Antibody Fv substitutions against an ACT domain-containing protein

The binder covers two helices, a short loop and an adjoining strand on an ACT domain-containing protein from Hyphomicrobiales. The longer helix supplies most of this surface, with charged side chains at one end and small or nonpolar residues further along. All structures and outcomes come from a prediction model, and real binding may differ.

Target sequence: MTNLAQPFVLTLTCDDRAGIVAAVTSQLHVLDTNIVESNQYWDRATNCFFMRIAFTPSGETSADRIERGLAPVLGQFEMQGRLIDCRKVTS

Starting Fv: VH: EVQLQQSGPELVKPGASVKISCKASGYSNTIYDINWMKQSPEKSLEWIGEISMNKGTTTDNQKFKAKATLTVDKSSSTAYMQLKSLTSEDSAVYYCARSDFGYWGQGTSVTVSS VL: DIVLTQSPASLAVSLGQRATISCRASESLDGYGFNALQWYQQKPGQPPKVLIYAISNLQSGVPARFSGSGSGTDFSLNIHPVEEDDIAMYFCQQESVDSVTFGGGTKLEIK

Structure prediction before any mutation:
């Protein structure tokens, strides 16, 4: 059954390193989320990696829980990141 | 470069309050929170709680809920921890750390003496 | 809260030999992913420094002579070969959704 309510959008930037996509998507799985869309871009001239992931929670997952769970992965790859809760985008 | 700079050491009397600061710099994202830890001389590290720099929301260790109050000033990228009703058992080094625990402040020594 | 019990509390090892520090959790940490179990080194007058994250992953810049292993409730930090620079306190740590706990620490000395 498709969850139509509460997408989150995660955007990430960092220097390119092996294993980023695997680490991020694995941690999202641990956090009981369902990935809806994933886009990655590599700029080899600047060695920059960009990733945008849209995903929905499996019920009980909150934005705060997702942020706490993602912090270690973001820190390991020295990523800058932003999590947007699309249910609350009114301003 | 990521840095967490804490305020200097405190020497205070029993019953007083102190406010420790932790200024974060060198990174820009909304996902990292600030965690606070206590380390007494003969004890392991104890987690006090976590505060969102962006939202000001907290997750507190119940053991410290009556002792510690966490706040932030988003405009200066500074987190604060206020310890109240101090006793000798509150004498410790207090650390702030980014929520990935990869970056820690230098520690703030609090000494409570009569 | 999850209780982490480290052993031994103090350990003396000859240079070049192997040091093994144990951490036991009061409940299984399976399924925690990157939040499972971390290892830290703390030298006098300094904050803790992460060595190992997610049980067995070496933090960038940490020498390969450090390694972590374990699953379920039983975890180990291994240092081989032990060098003079390794004299420090070592802590295990876990984080769950609503709490963070640390082991009691292990002091490593060179004999």
């Amino acid at each position: 059954m498709t969850n139509l309510a509460q997408p989150f959008v995660l955007t990430l930037t960092c220097d390119d390193r092996a294993g980023i996509v695997a680490a991020v998507t694995s941690q999202l799985h641990v956090l009981d989320t369902n990935i809806v869309e994933s886009n990655q871009y590599w700029d080899r001239a600047t060695n920059c990696f960009f990733m945008r992931i849209a995903f929905t929670p499996s019920g009980e997952t909150s934005a705060d829980r997702i942020e706490r769970g993602l912090a270690p992965v973001l820190g390991q790859f020295e990523m800058q990141g932003r999590l947007i809760d699309c249910r609350k985008v009114t301003s | 470069e990521v840095q967490l700079q804490q305020s200097g050491p405190e020497l205070v009397k029993p019953g007083a309050s102190v406010k420790i600061s932790c200024k974060a710099s060198g990174y820009s994202n909304t996902i990292y929170d600030i965690n606070w830890m206590k380390q007494s001389p003969e004890k392991s590290l104890e987690w006090i709680g976590e505060i969102s720099m962006n939202k000001g929301t907290t997750t507190d260790n119940q053991k410290f809920k009556a002792k510690a109050t966490l706040t932030v000033d988003k405009s200066s990228s500074t987190a604060y921890m206020q310890l109240k009703s101090l006793t000798s058992e509150d004498s410790a080094v207090y650390y702030c750390a980014r929520s990935d625990f990869g970056y820690w402040g230098q520690g703030t020594s609090v000494t409570v003496s009569s | 809260d999850i209780v982490l019990t480290q052993s031994p509390a103090s350990l003396a090892v000859s240079l070049g030999q192997r040091a093994t520090i144990s951490c036991r959790a009061s409940e299984s940490l399976d399924g925690y992913g990157f939040n499972a179990l971390q290892w830290y080194q703390q030298k006098p007058g300094q904050p803790p420094k992460v060595l190992i994250y997610a049980i067995s992953n070496l933090q960038s810049g940490v020498p390969a002579r450090f390694s972590g292993s374990g699953s379920g409730t039983d975890f180990s930090l291994n240092i081989h070969p032990v060098e003079e620079d390794d004299i420090a306190m070592y802590f295990c740590q876990q984080e769950s959704v609503d709490s963070v706990t640390f082991g009691g620490g292990t002091k490593l000395e060179i004999k």

Numbering is sequential along each chain and follows no antibody scheme. Binder residues are marked VH or VL, and unmarked residues belong to the target. At the start, CDR-H1 lies along Glu67 to Leu83, CDR-H2 and CDR-L3 meet the charged patch at Asp64 to Arg68, and CDR-L1 bridges the helices. Each step modifies the incumbent, the best design so far, and is compared with it.

1. VL Ala36Pro comes out far behind in the prediction. The CDR-L1 alanine has no stable contact with the target, yet the variant cannot be placed with confidence. Proline restricts the backbone and might disturb the loop in this particular design, but the contacts offer no explanation.

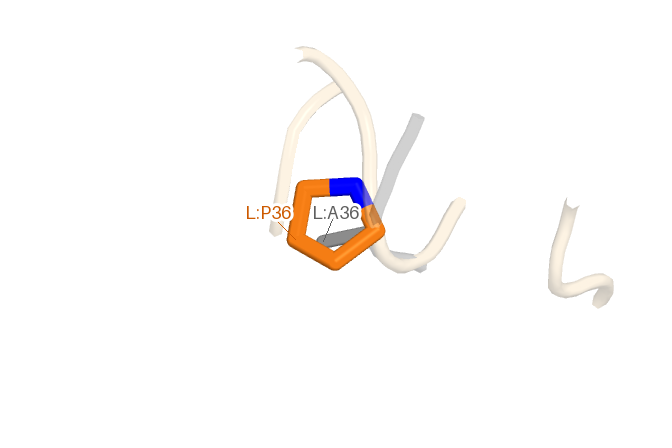
VL Ala36Pro is overlaid on the earlier pose, with no target residue close enough to draw; in all close-ups the old side chain is gray, the new one orange and the target blue. In every panel, a dashed line is a polar contact in that particular model; the discussion ignores those that don't recur across predictions.

2. The calculation strongly disfavors VH Ser99Leu. This CDR-H3 serine only grazes Ala71, and with leucine no reliable binding arrangement emerges. A larger, branched side chain may not fit so near the helix.

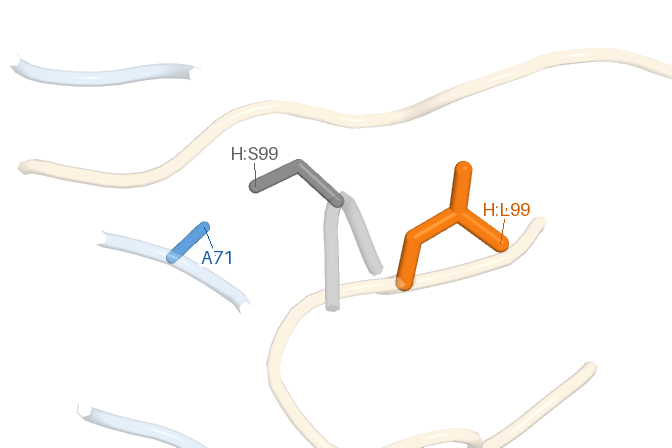
VH Ser99Leu is shown with Ala71, overlaid on the earlier pose.

3. VH Tyr32Asn with VL Phe34Tyr is far inferior by the score. VH Tyr32, in CDR-H1, rests against Ala71, Leu74 and Gly75 and hydrogen-bonds to the target backbone. VL Phe34, in CDR-L1, spans Ala23, Gln27, Pro72 and Val73. The variant's placement is uncertain. Losing the VH ring is a plausible cause, although the pair is not separated.

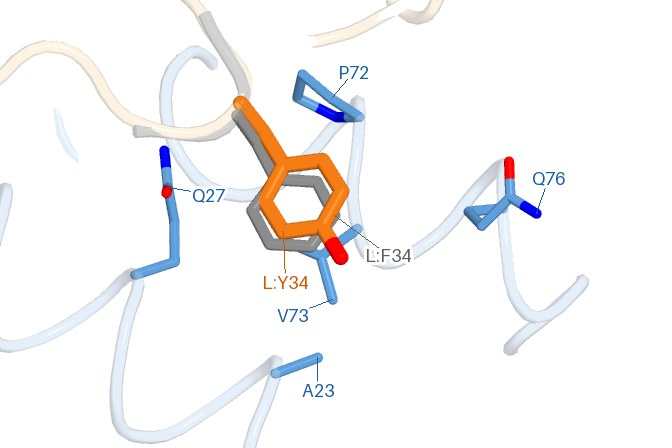
VL Phe34Tyr is shown with Ala23, Gln27, Pro72, Val73 and Gln76.

4. VH Ser28Thr leaves the prediction about level. The CDR-H1 serine scarcely reaches Gln80, whereas threonine hydrogen-bonds to it through both backbone and side chain. VH Tyr103 also gains a bond to Glu78. Such peripheral bonds may offer little over bonds to water, and the incumbent stays.

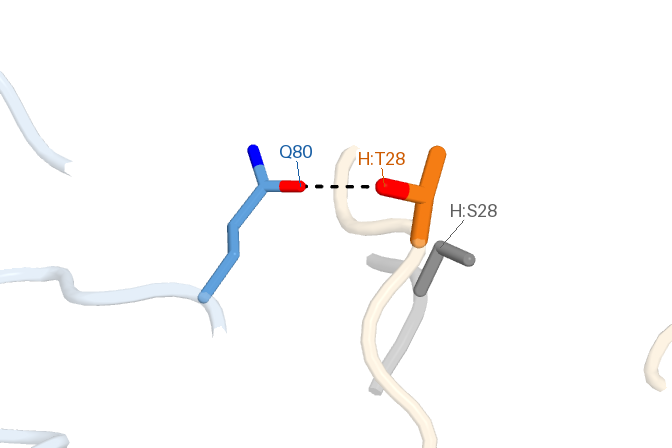
VH Ser28Thr is shown with Gln80.

5. Together, VH Asn29Gln and VH Ile31Val come out well behind. Both sit in CDR-H1, where VH Asn29 has no lasting contact but VH Ile31 lies between helix and strand, against Glu67, Leu74 and Gly81 to Leu83. The model finds no dependable fit for the variant. Valine may underfill that space, though the longer glutamine could also be responsible.

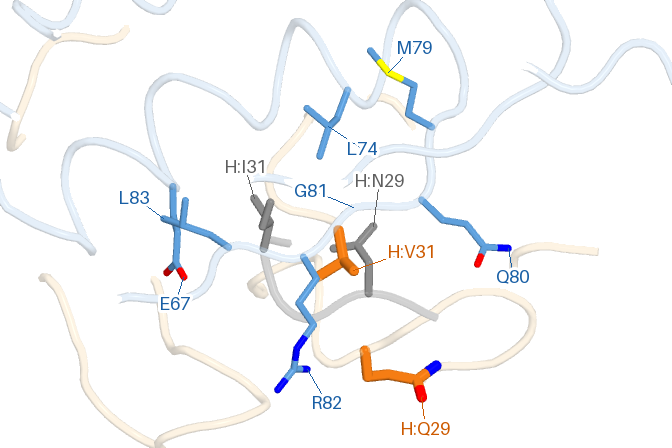
VH Ile31Val and VH Asn29Gln are overlaid on the earlier pose beside Glu67, Leu74 and Met79 to Leu83.

6. VL Tyr53Thr with VL Ser96Ala is heavily disfavored. The framework tyrosine leans on Gln76, while the CDR-L3 serine just brushes Arg68. The resulting complex is too uncertain to interpret. Threonine probably cannot replace the ring's broad surface, but its effect is not isolated.

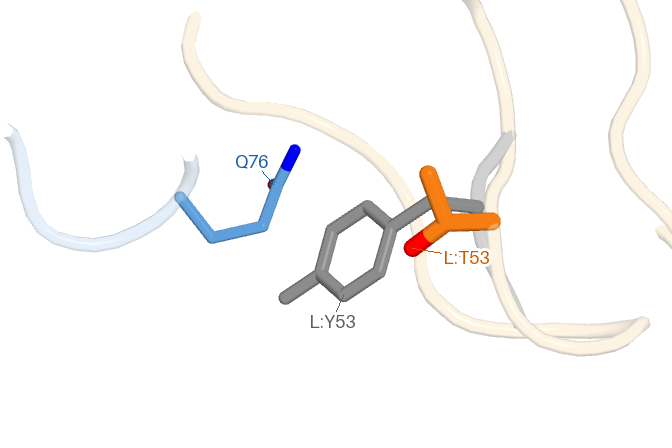
VL Tyr53Thr is shown with Gln76, overlaid on the earlier pose.

7. By the score, VH Lys55Trp with VL Tyr53His is markedly inferior. The CDR-H2 lysine forms salt bridges with Asp64 and Glu67, which neutral, bulky tryptophan cannot reproduce. Histidine offers Gln76 a smaller, more polar ring. Either change could explain why the variant has no well-defined position on the target.

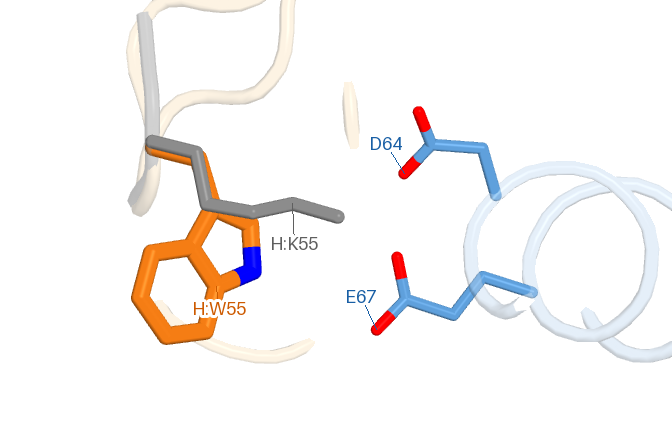
VH Lys55Trp is shown with Asp64 and Glu67, overlaid on the earlier pose.

8. The calculation has no clear preference for or against VH Glu50Tyr with VL Gly33Ser. In CDR-H2, a salt bridge to Arg68 gives way to packing against the same residue. In CDR-L1, serine touches Gln27 and Val30 as lightly as glycine does, and VL Asn35 trades its bond to Gln27 for contact with Pro72. The salt bridge appears replaceable, but neither substitution is kept.

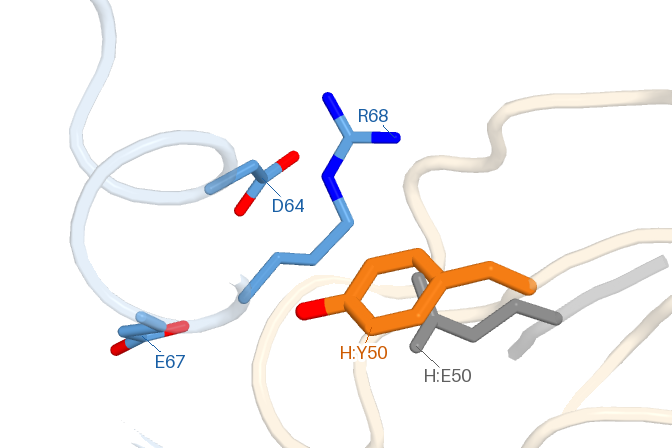
VH Glu50Tyr is shown with Asp64, Glu67 and Arg68.

9. VH Asp33Phe with VH Thr59Ser comes out far ahead in the prediction. The CDR-H1 aspartate sits close to the like charge of Glu67, whereas phenylalanine lies against Glu67, Arg68 and Ala71. The CDR-H2 serine meets Arg68, where threonine has no consistent contact. Elsewhere, VH Arg98 engages Gly75, and VH Tyr32 lets go of Ala71 and Leu74. Replacing repulsion with a ring that covers the nonpolar stems of the charged side chains is a likely reason, though the serine may contribute. Both substitutions are carried forward.

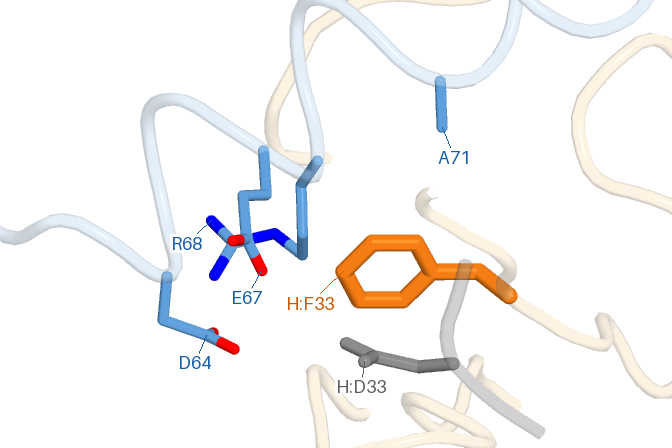
VH Asp33Phe is shown with Asp64, Glu67, Arg68 and Ala71.

10. VH Asn29Ser is roughly equal to the incumbent by the score. Asparagine now skims Gly81, and serine makes similarly faint contact with Met79 to Gly81, while VH Tyr27 gains a bond to the Met79 backbone. Either small polar residue seems acceptable beside the strand, and asparagine remains.

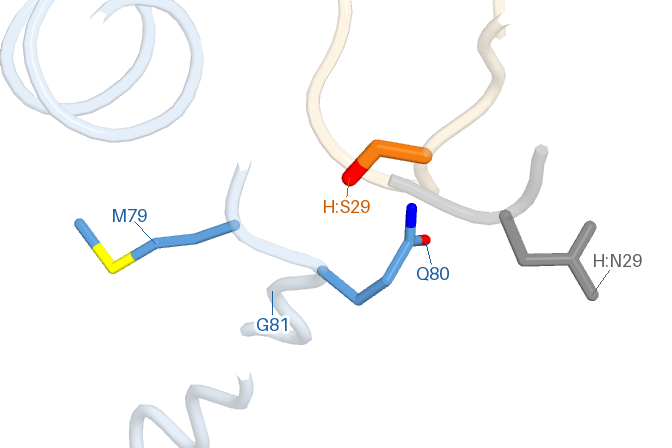
VH Asn29Ser is shown with Met79, Gln80 and Gly81.

11. VH Ser52Asn is favored by the calculation. The CDR-H2 serine hardly reaches Asp64, but asparagine hydrogen-bonds to both Asp64 and Glu67. Its longer side chain ends in an amide donor, which probably suits these carboxylates. Bonds also appear from VH Asn29 to the Gly81 backbone and from the VL Val97 backbone to Arg68. This variant becomes the incumbent.

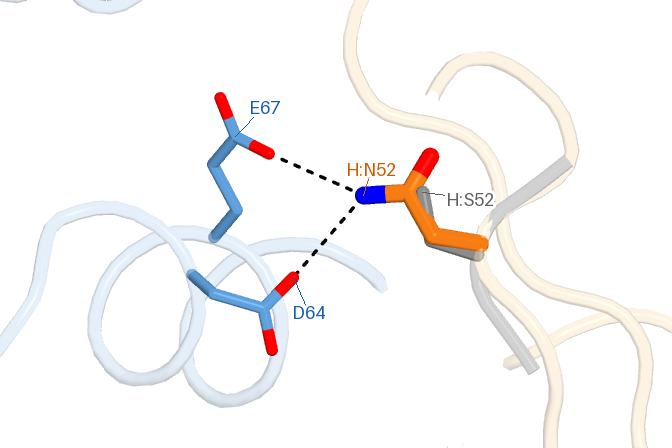
VH Ser52Asn is shown with Asp64 and Glu67.

12. VH Phe33Leu with VH Ser99Leu falls far behind in the prediction. Of the ring's contacts with Glu67, Arg68 and Ala71, leucine retains only Arg68. VH Ser99 now fits against Ala71 and Pro72, and its replacement has no stable contact. CDR-H1 also exchanges several bonds along the strand for other contacts. The result agrees with step 2 in suggesting that leucine is unsuitable at VH position 99, although losing the ring may add to the cost.

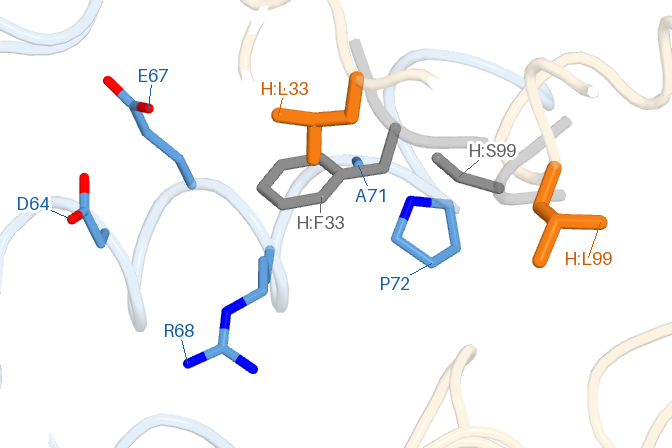
VH Phe33Leu and VH Ser99Leu are shown with Asp64, Glu67, Arg68, Ala71 and Pro72.

13. VH Tyr27Trp makes little difference to the score. The CDR-H1 tyrosine only skirts Leu74, Gly75, Glu78 and Met79, and the larger ring finds no lasting contact. VH Asn29 loses its bond to Gly81. This edge position apparently contributes little, and tyrosine is retained.

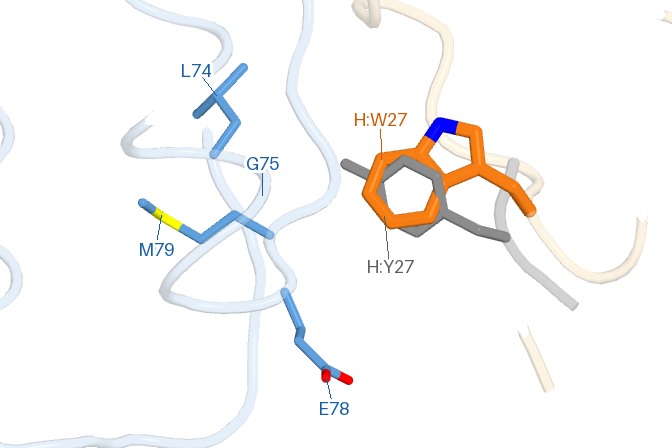
VH Tyr27Trp is shown with Leu74, Gly75, Glu78 and Met79.

14. VL Tyr53Trp with VL Val97Ser is inferior by the score. Tryptophan preserves the contact with Gln76. In CDR-L3, serine keeps the backbone bond to Arg68 and adds a bond to Arg65, but gives up valine's packing against Leu31, Arg65 and Gly69. VL Asp98 also loses its salt bridges to Arg65 and Arg68. The new polar contact seems a poor exchange for these losses, although tryptophan cannot be ruled out as a cause.

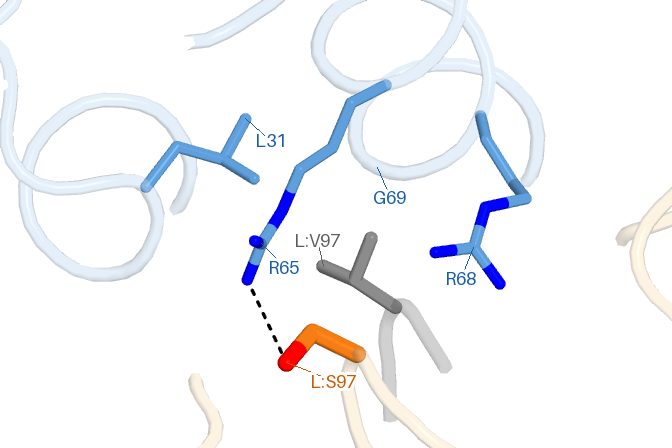
VL Val97Ser is shown with Leu31, Arg65, Arg68 and Gly69.

15. The prediction puts VL Ala36Pro with VL Glu95Arg ahead. Neither alanine nor proline makes stable contact with the target. The CDR-L3 glutamate, paired with Arg68 in the starting design, now rests on Pro72, as does the arginine that replaces it. VH Asp100 loses contact with Gln76. These contacts do not explain the gain, and neither substitution can be credited alone. Both are kept, and the contrast with step 1 suggests that the proline's effect depends on the surrounding sequence.

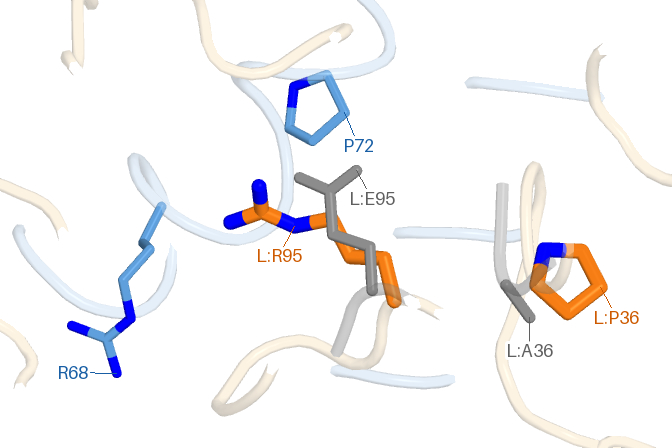
VL Glu95Arg and VL Ala36Pro are shown with Arg68 and Pro72.

16. VH Arg98Leu with VL Phe34Tyr is neither favored nor disfavored. Leucine in CDR-H3 gives up arginine's contacts with Gly75 and its salt bridge to Glu78, while VH Asp100 gains a bond to the Gln76 backbone. Tyrosine keeps the packing against Ala23, Gln27, Val73 and Phe77 but loses Ser26 and Gln76. Either ring seems workable here, which points tentatively to VH Tyr32Asn as the problem in step 3. The incumbent stands.

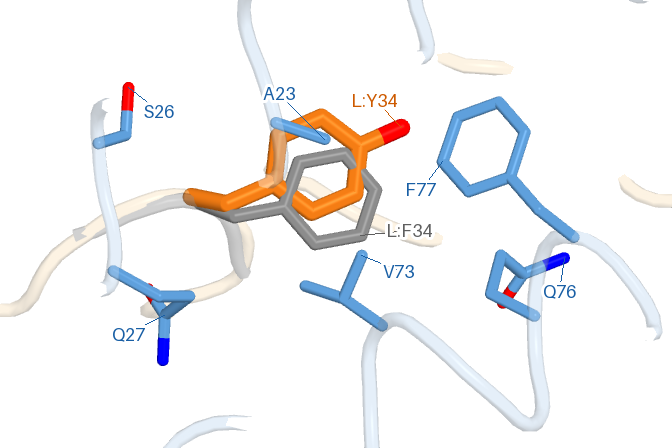
VL Phe34Tyr is shown with Ala23, Ser26, Gln27, Val73, Gln76 and Phe77.

17. VH Tyr27Leu with VH Glu50Met comes out about even. Leucine drops the tyrosine's marginal contacts, and methionine lies against Arg68, as glutamate does by this stage. VH Asn29 shifts from Gln80 and Gly81 to the Leu74 backbone. Together with steps 8 and 13, this suggests that both positions are permissive, and neither substitution is adopted.

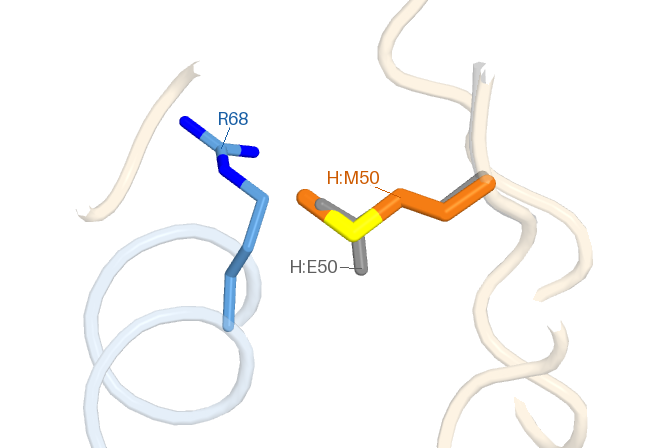
VH Glu50Met is shown with Arg68.

The best design overall is that of step 15, which carries VH Asp33Phe, VH Ser52Asn, VH Thr59Ser, VL Ala36Pro and VL Glu95Arg. It is far superior to the start by the score, and its interface is predicted with confidence.

Final Fv: VH: EVQLQQSGPELVKPGASVKISCKASGYSNTIYFINWMKQSPEKSLEWIGEINMNKGTTSDNQKFKAKATLTVDKSSSTAYMQLKSLTSEDSAVYYCARSDFGYWGQGTSVTVSS VL: DIVLTQSPASLAVSLGQRATISCRASESLDGYGFNPLQWYQQKPGQPPKVLIYAISNLQSGVPARFSGSGSGTDFSLNIHPVEEDDIAMYFCQQRSVDSVTFGGGTKLEIK

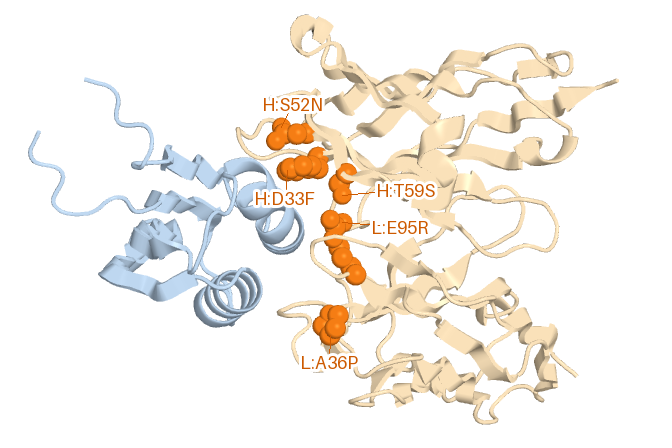
The final complex is shown with the target pale blue, the binder pale orange and side chains that differ from the start as orange spheres.

On the charged end of the long helix, the predictions favor an aromatic ring at VH position 33 over Glu67, Arg68 and Ala71, surrounded by complementary polar groups. VH Asn52 donates hydrogen bonds to Asp64 and Glu67, VH Lys55 pairs with Glu67, and VL Asp98 pairs with Arg65 and Arg68. Further along, they favor a small residue at VH position 99 against Ala71 and Pro72.

The best models also keep nonpolar side chains on the flanks: VH Ile31 at Leu74, VL Val97 at Leu31 and Gly69, an aromatic ring at VL position 34 between the helices, and VL Tyr53 on Gln76. Support for these comes from paired substitutions and is less direct. VH positions 27, 28 and 50 tolerate the alternatives tried, and extra hydrogen bonds at the rim bring no clear computed gain. The predictions argue against an acidic side chain facing Glu67, bulk at VH position 99, and trading close nonpolar packing for smaller or more polar side chains.